Nanobody variants against an actinomycete LigA domain protein

The target was the extradiol ring-cleavage dioxygenase LigAB LigA subunit domain-containing protein from Actinomycetes.

Target sequence: MSIVGLNHLARDLEHAAGLRERFDGAPDEVLAAYTLTADECDAVRQRDAAWLLAAGMNPVALRNLMVSLGVAHDAMYPDGLLDEAAPRRGGA

Starting nanobody, numbered sequentially along the chain: EVQLVESGGGVVQPGGSLRLSCAASGFTLSDHPMYWYRQAAGIERELIASIYRSGSAYYVKSVKGRFTISRDNSENTMYLQMNSLRAEDTGLYYCAKRDSLTSPYTRKFGGFSLYWGQGTLVTVSS

Folding the sequences together gives this model.
């Protein structure tokens, strides 16, 4: 349900021309087009990968979302956030 | 003006418990994601827990099951209950609020700023 909305946002941010720039300038306007909870909107605005992973977002989709939101690989991986997202979390 | 004041730190033996408080002013705490970080000597601050507007909480693996975030909205205060404390939990504990994105080029450091309190020291010592 909300995960479907997050996946749609991630795909649109990756593929739709100008959407990343609009998100940077007016994130609430972009987020309003998707059926997301307030917490999900907060997590996306704040690039909170750890929260999104814990909420059940697929690690590959999450990495794509973070890249689309402009979180550089260096910024993700030096903190270990996306490295911890890269291992599968479903078994634990 | 946003202000965060941590308190409740102290010296405790391994296996002991402490409850930290984070008093917020200048904003309504329950309207924002809130975070706990800690910093041991010689390393960078690390995120340990968060609570979102719905009350949904996240914990890093090293504290999950031992630490609990809660809040009292009538006092505009967040808490961190720390049980089964270990020597590795020693450090300076901070609460934090992330600011909203305000710049077209907000991608630096994940696109947000942090407000921090002064920290409260927790020492777990035999």

All structures and binding outcomes here were predicted from models, not measured.

When it came to S54A, predicted binding got far worse. In the starting design, binder Ser54 in CDR2 hydrogen-bonded to target Asp39 through both backbone and side chain. The mutant could not be placed reliably, which suggested that the hydroxyl mattered in this background.

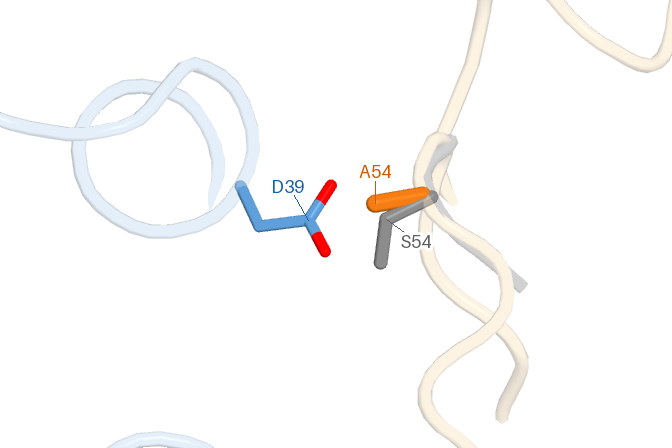
S54A overlaid on the earlier pose, with the old side chain gray, the new one orange and target Asp39 blue. The close-ups each come from a single predicted structure, whose polar contacts are dashed; some don't hold up in repeat predictions, and the text doesn't count them.

Y52H/R53Y, placed in the starting design, seemed very unfavorable to predicted binding. Binder Tyr52 had rested against target Asp39, Asp42, Ala43 and Trp51 and hydrogen-bonded to Asp48, while binder Arg53 formed a salt bridge with target Asp42. No trustworthy pose emerged, and either the smaller ring or the lost charge could have hurt on this acidic patch.

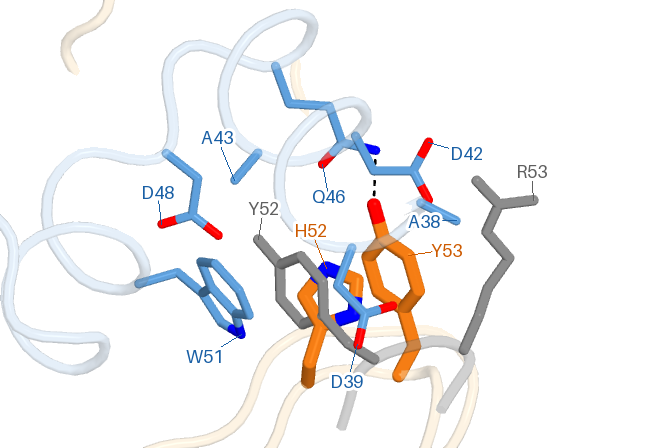
Y52H/R53Y near target Asp39, Asp42, Asp48 and Trp51.

Y52M/R107G appeared detrimental to modeled binding. Methionine could not donate the tyrosine's hydrogen bond to target Asp48, and glycine removed the salt bridge from binder Arg107 in CDR3 to target Asp24. The pose was uncertain, and the two effects could not be separated.

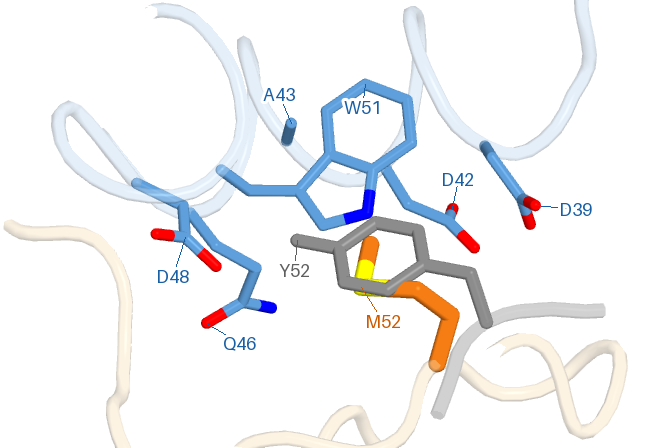
Y52M among target Asp39, Asp42, Asp48 and Trp51.

With S56T/F112Y, the binder was predicted to hold the target about as before. Binder Ser56 and Phe112 had only grazed the surface. In a shifted pose, the threonine hydrogen-bonded to target Asp39 and the tyrosine lay against target Arg47, yet these contacts brought no clear benefit, and the substitutions were not kept.

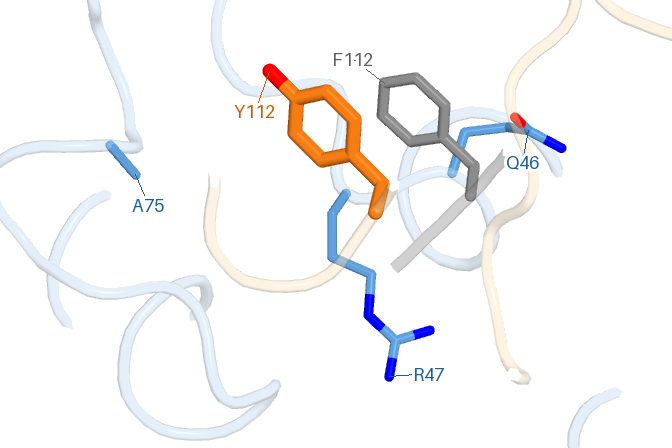
F112Y beside target Gln46, Arg47 and Ala75.

In silico, S56I/L101Y lowered affinity. Binder Ser56 had lightly touched target Asp39 and Trp51, and binder Leu101 had brushed target Arg45 and Arg47. Such faint contacts did not explain the loss. Added bulk may have been awkward, but there was no dependable pose to show it.

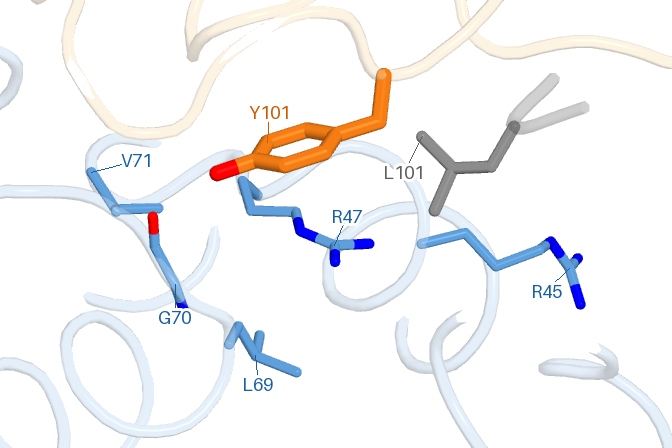
L101Y overlaid on the earlier pose near target Arg45, Arg47 and Val71.

For Y52P/S56K/Y58N, the predicted outcome was a large loss of affinity. The mutant, which had no reliable placement, gave up both the contacts of binder Tyr52 and the ring of binder Tyr58, which had covered target Ala50 and Ala54. Proline may also have distorted CDR2.

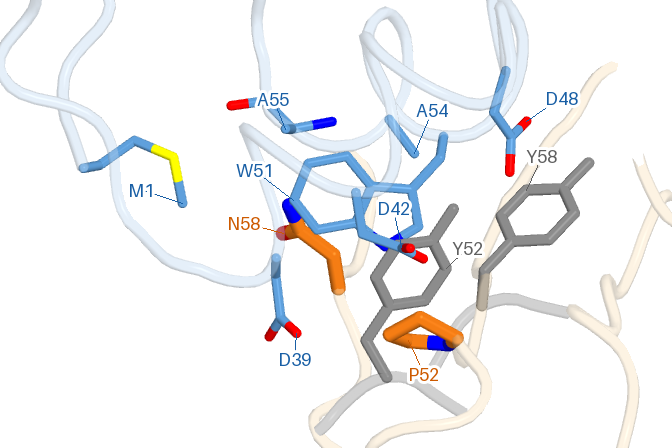
Y52P/Y58N near target Asp48, Trp51 and Ala54.

As for P33Y/R53N/L101Q, computed binding got much worse. Binder Pro33 in CDR1 had packed against target Asp42, the salt-bridge partner of binder Arg53. Crowding and loss of charge around that aspartate were plausible causes, although the new contacts could not be established.

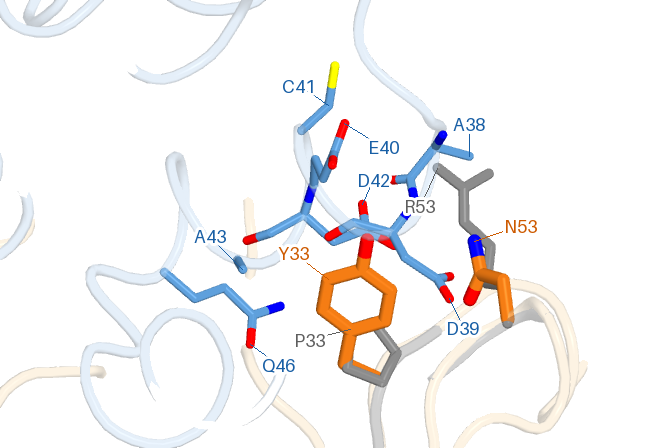
P33Y/R53N overlaid on the earlier pose near target Asp39, Asp42 and Gln46.

S54L/R98Y/R107Y seemed strongly unfavorable to binding in the model. It removed the binder hydroxyl that reached target Asp39 and the charge paired with target Asp24. It also replaced binder Arg98, which had leaned on target Gln46 and hydrogen-bonded to its backbone. No convincing pose remained, and no single substitution could be blamed.

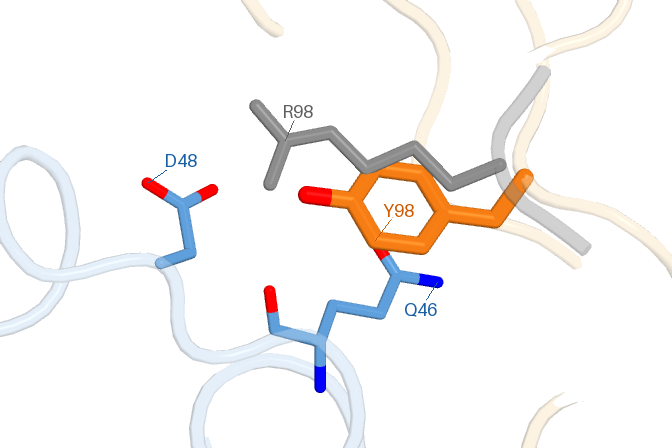
R98Y overlaid on the earlier pose beside target Gln46 and Asp48.

Y52K/R107G appeared highly detrimental to predicted binding. Lysine offered a positive charge to the target's aspartates but lacked the tyrosine's broad ring, and the bridge to target Asp24 was again removed. The pose was unresolved, and charge alone apparently did not compensate. The starting design remained the current lead.

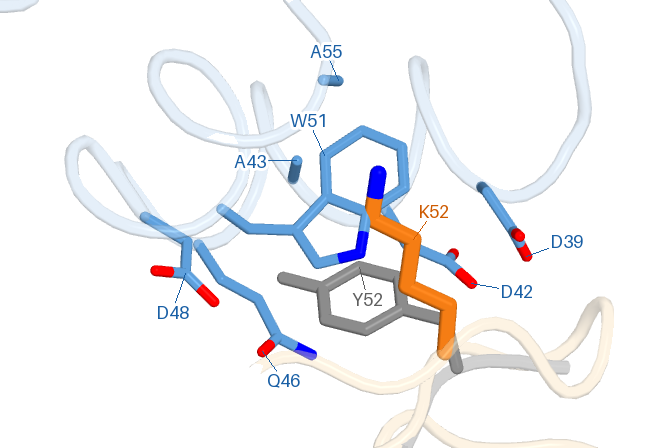
Y52K overlaid on the earlier pose among target Asp39, Asp42, Asp48 and Trp51.

With S100V, the binder was expected to bind more avidly. Binder Ser100 in CDR3 had made no lasting contact, whereas valine packed against target Gln46 as the pose shifted. A compact nonpolar side chain probably suited the methylene groups of that glutamine. This mutant became the current lead.

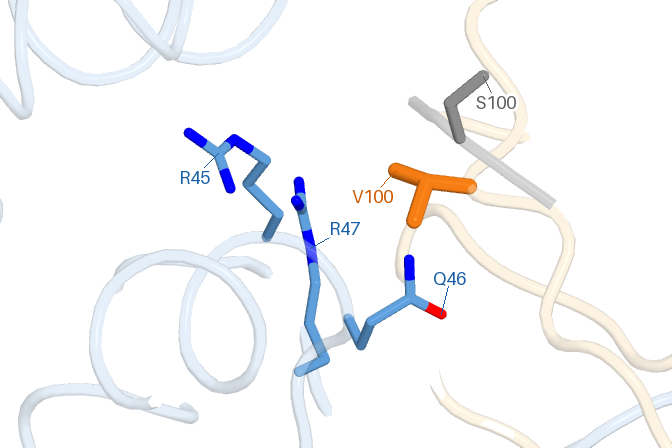
S100V beside target Arg45, Gln46 and Arg47, with the old binder overlaid on the new pose.

In silico, Y52R/L101F left affinity essentially unaltered. Binder Arg52 still packed against target Asp39 and Trp51 and formed salt bridges with Asp42 and Asp48, perhaps because its flat guanidinium group could partly stand in for a ring. Binder Phe101 only skimmed target Arg47. Elsewhere, binder Tyr35 gained a hydrogen bond to target Gln46 and binder Val100 reached target Arg47, while binder Arg98 lost its packing against target Gln46. The exchange was not carried forward.

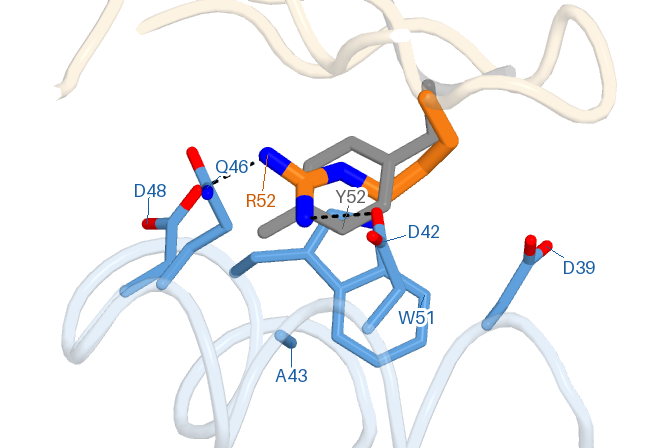
Y52R among target Asp39, Asp42, Asp48 and Trp51.

For V100Q/F112W, the prediction was a steep loss of affinity. A longer, polar glutamine replaced the valine that had rested on target Gln46, and tryptophan enlarged a ring that had scarcely met target Arg47. Losing the valine was a plausible cause, but the substitutions were not separated and the pose was unreliable.

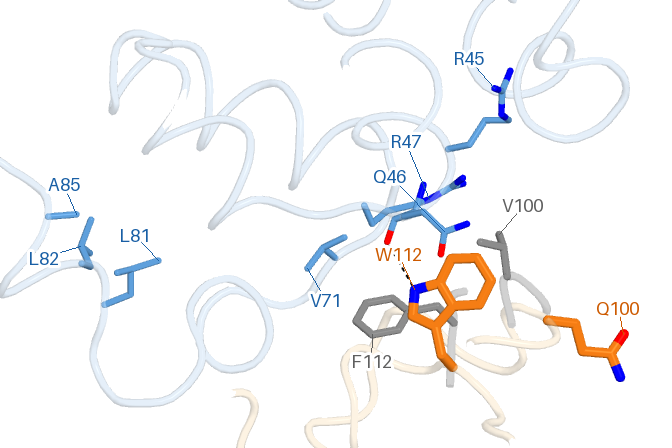
V100Q/F112W near target Gln46, Arg47, Val71 and Leu81.

When it came to F109I/S113P, predicted binding stayed about where it was. Binder Phe109 had grazed target Gly70, and binder Ser113 had lain against target Arg88. Neither replacement held a contact in the shifted pose, so those interactions seemed dispensable here. The current lead was unchanged.

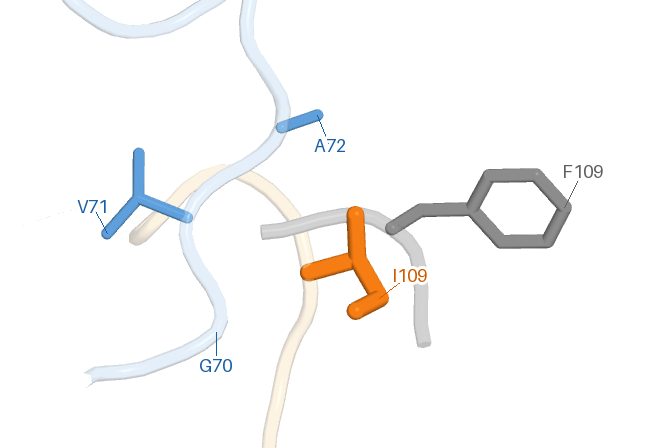
F109I near target Gly70, Val71 and Ala72.

R98M/L101Q, placed in the current lead, seemed very unfavorable to computed binding. In that lead, binder Arg98 hydrogen-bonded to the backbone of target Gln46 and Arg47 and formed a salt bridge with Asp48, while binder Leu101 had no persistent partner. Methionine could supply none of those polar interactions, making it the likelier cause, though the mutant could not be confidently positioned.

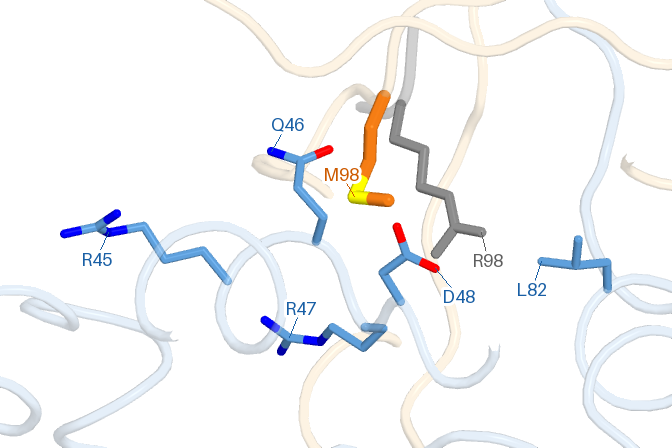
R98M overlaid on the earlier pose near target Gln46, Arg47 and Asp48.

R107G/G110L/F112W appeared beneficial to predicted binding. Where phenylalanine had barely reached the target, binder Trp112 hydrogen-bonded to the backbone of target Gln46, packed against target Arg47, Val71 and Leu81, and used its own backbone to bond to target Asp83. Binder Gly107 gave up the bridge to target Asp24, and binder Leu110 found no steady partner. As the pose shifted, binder Tyr35 and Arg98 gained hydrogen bonds to target Gln46, while binder Pro33 and Arg98 stopped packing against it. The indole, with its wide face and NH donor, was the likeliest source of the gain, although it was not tested alone. All three substitutions joined S100V in the current lead.

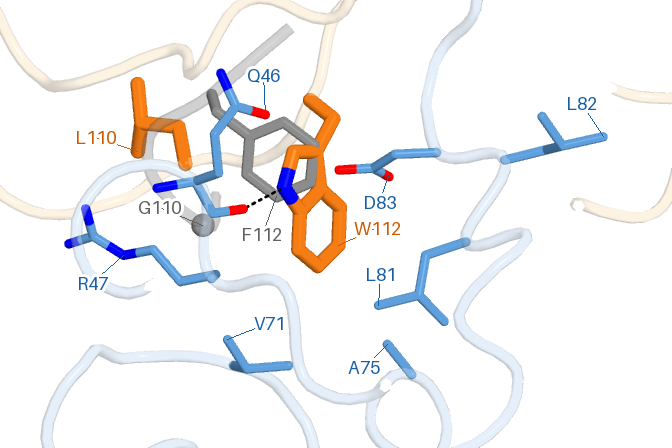
G110L/F112W near target Gln46, Arg47, Val71, Leu81 and Asp83.

With V100H/W112A, the binder was predicted to bind far less avidly. Binder His100 traded packing against target Gln46 for a hydrogen bond to the backbone of target Arg45, and binder Ala112 kept none of the tryptophan's contacts. The pose moved, and binder Tyr35 and Arg98 lost hydrogen bonds to target Gln46, though binder Pro33 settled against it again. The valine and tryptophan, taken together, seemed to support this part of the interface.

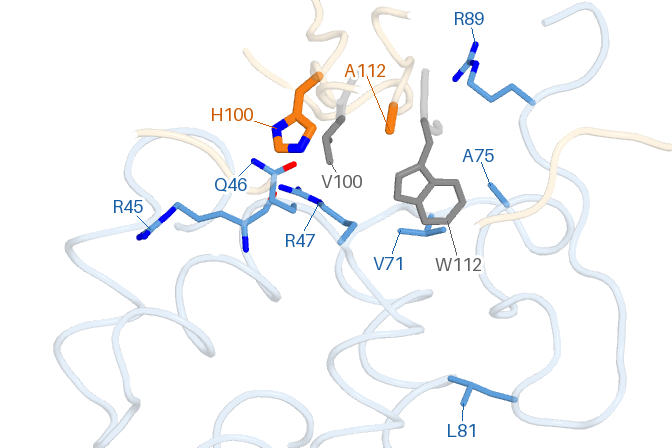
V100H/W112A near target Arg45, Gln46, Arg47 and Val71.

In silico, Y115L made no appreciable difference to affinity. Binder Tyr115 had only brushed target Arg89, and leucine made no stable contact in the shifted pose, as suited a peripheral position. The current lead kept its tyrosine.

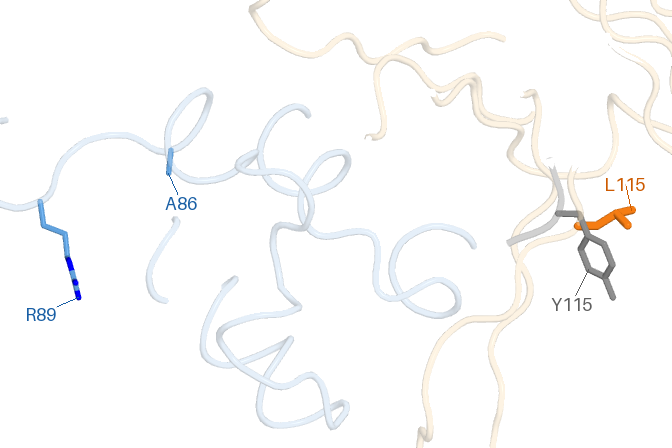
Y115L near target Ala86 and Arg89.

For S54A/L114V, the predicted outcome was a gain of affinity. Binder Ala54 lost the side-chain hydrogen bond to target Asp39 but kept the backbone one, and binder Arg53 and Ser56 gained backbone bonds to the same aspartate. Binder Val114 gave up the leucine's packing against target Leu82. At target Gln46, binder Pro33 regained contact and binder Arg98 lost a hydrogen bond. Backbone bonding may have made up for the hydroxyl, but S54A alone had been very damaging in the starting design, so its effect apparently depended on L114V or the substitutions already adopted. Both changes were kept.

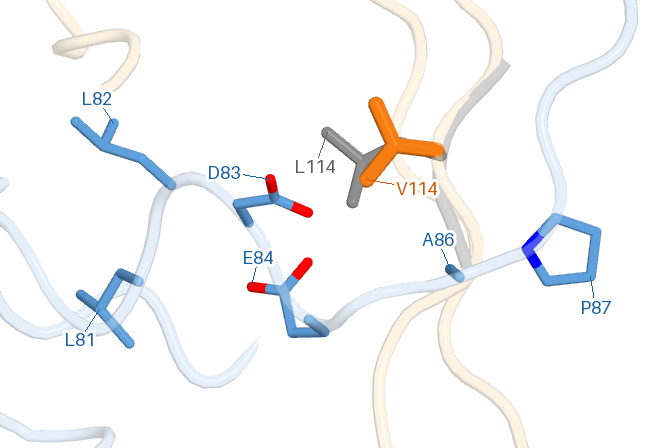
L114V near target Leu81, Leu82 and Asp83.

The best design overall was S54A/S100V/R107G/G110L/F112W/L114V. It ranked far above the start in predicted binding, with moderate confidence in its modeled interface.

Its sequence: EVQLVESGGGVVQPGGSLRLSCAASGFTLSDHPMYWYRQAAGIERELIASIYRAGSAYYVKSVKGRFTISRDNSENTMYLQMNSLRAEDTGLYYCAKRDVLTSPYTGKFLGWSVYWGQGTLVTVSS

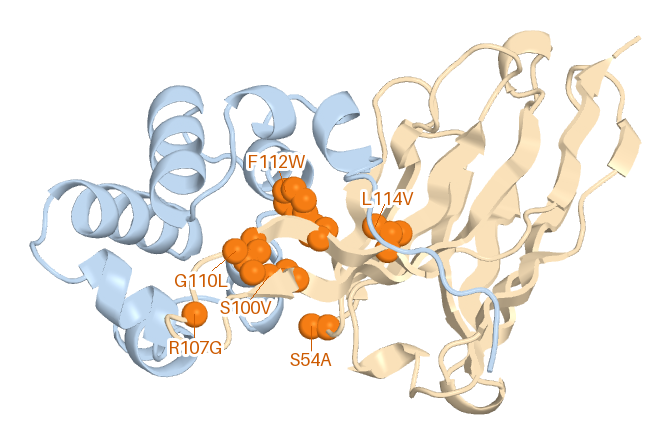
The whole final complex, with the target pale blue, the binder pale orange and side chains that differ from the start as orange spheres.

The predictions favored a binder whose CDR2 supplied hydrogen-bond donors and positive charge to target Asp39, Asp42 and Asp48. Binder position 52 did best with a side chain that could both pack and donate, meaning tyrosine or, in one comparable mutant, arginine. Around it, binder Arg53 paired with target Asp42, the CDR2 backbone held target Asp39, binder Tyr58 covered target Ala50 and Ala54, and binder Tyr35 linked target Gln46 and Asp48. In CDR3, they favored arginine at 98 and a compact valine at 100 against target Gln46, with tryptophan at 112 lying across target Arg47, Val71 and Ala75. The salt bridge to target Asp24 was expendable in that setting.

The predictions disfavored mutants with histidine, methionine, proline or lysine at binder position 52, uncharged residues at 53 or 98, larger polar residues at 100, or alanine at 112, though each was seen only alongside other substitutions. Removing the hydroxyl at binder position 54 was tolerated only in a design where the neighboring backbone also engaged target Asp39.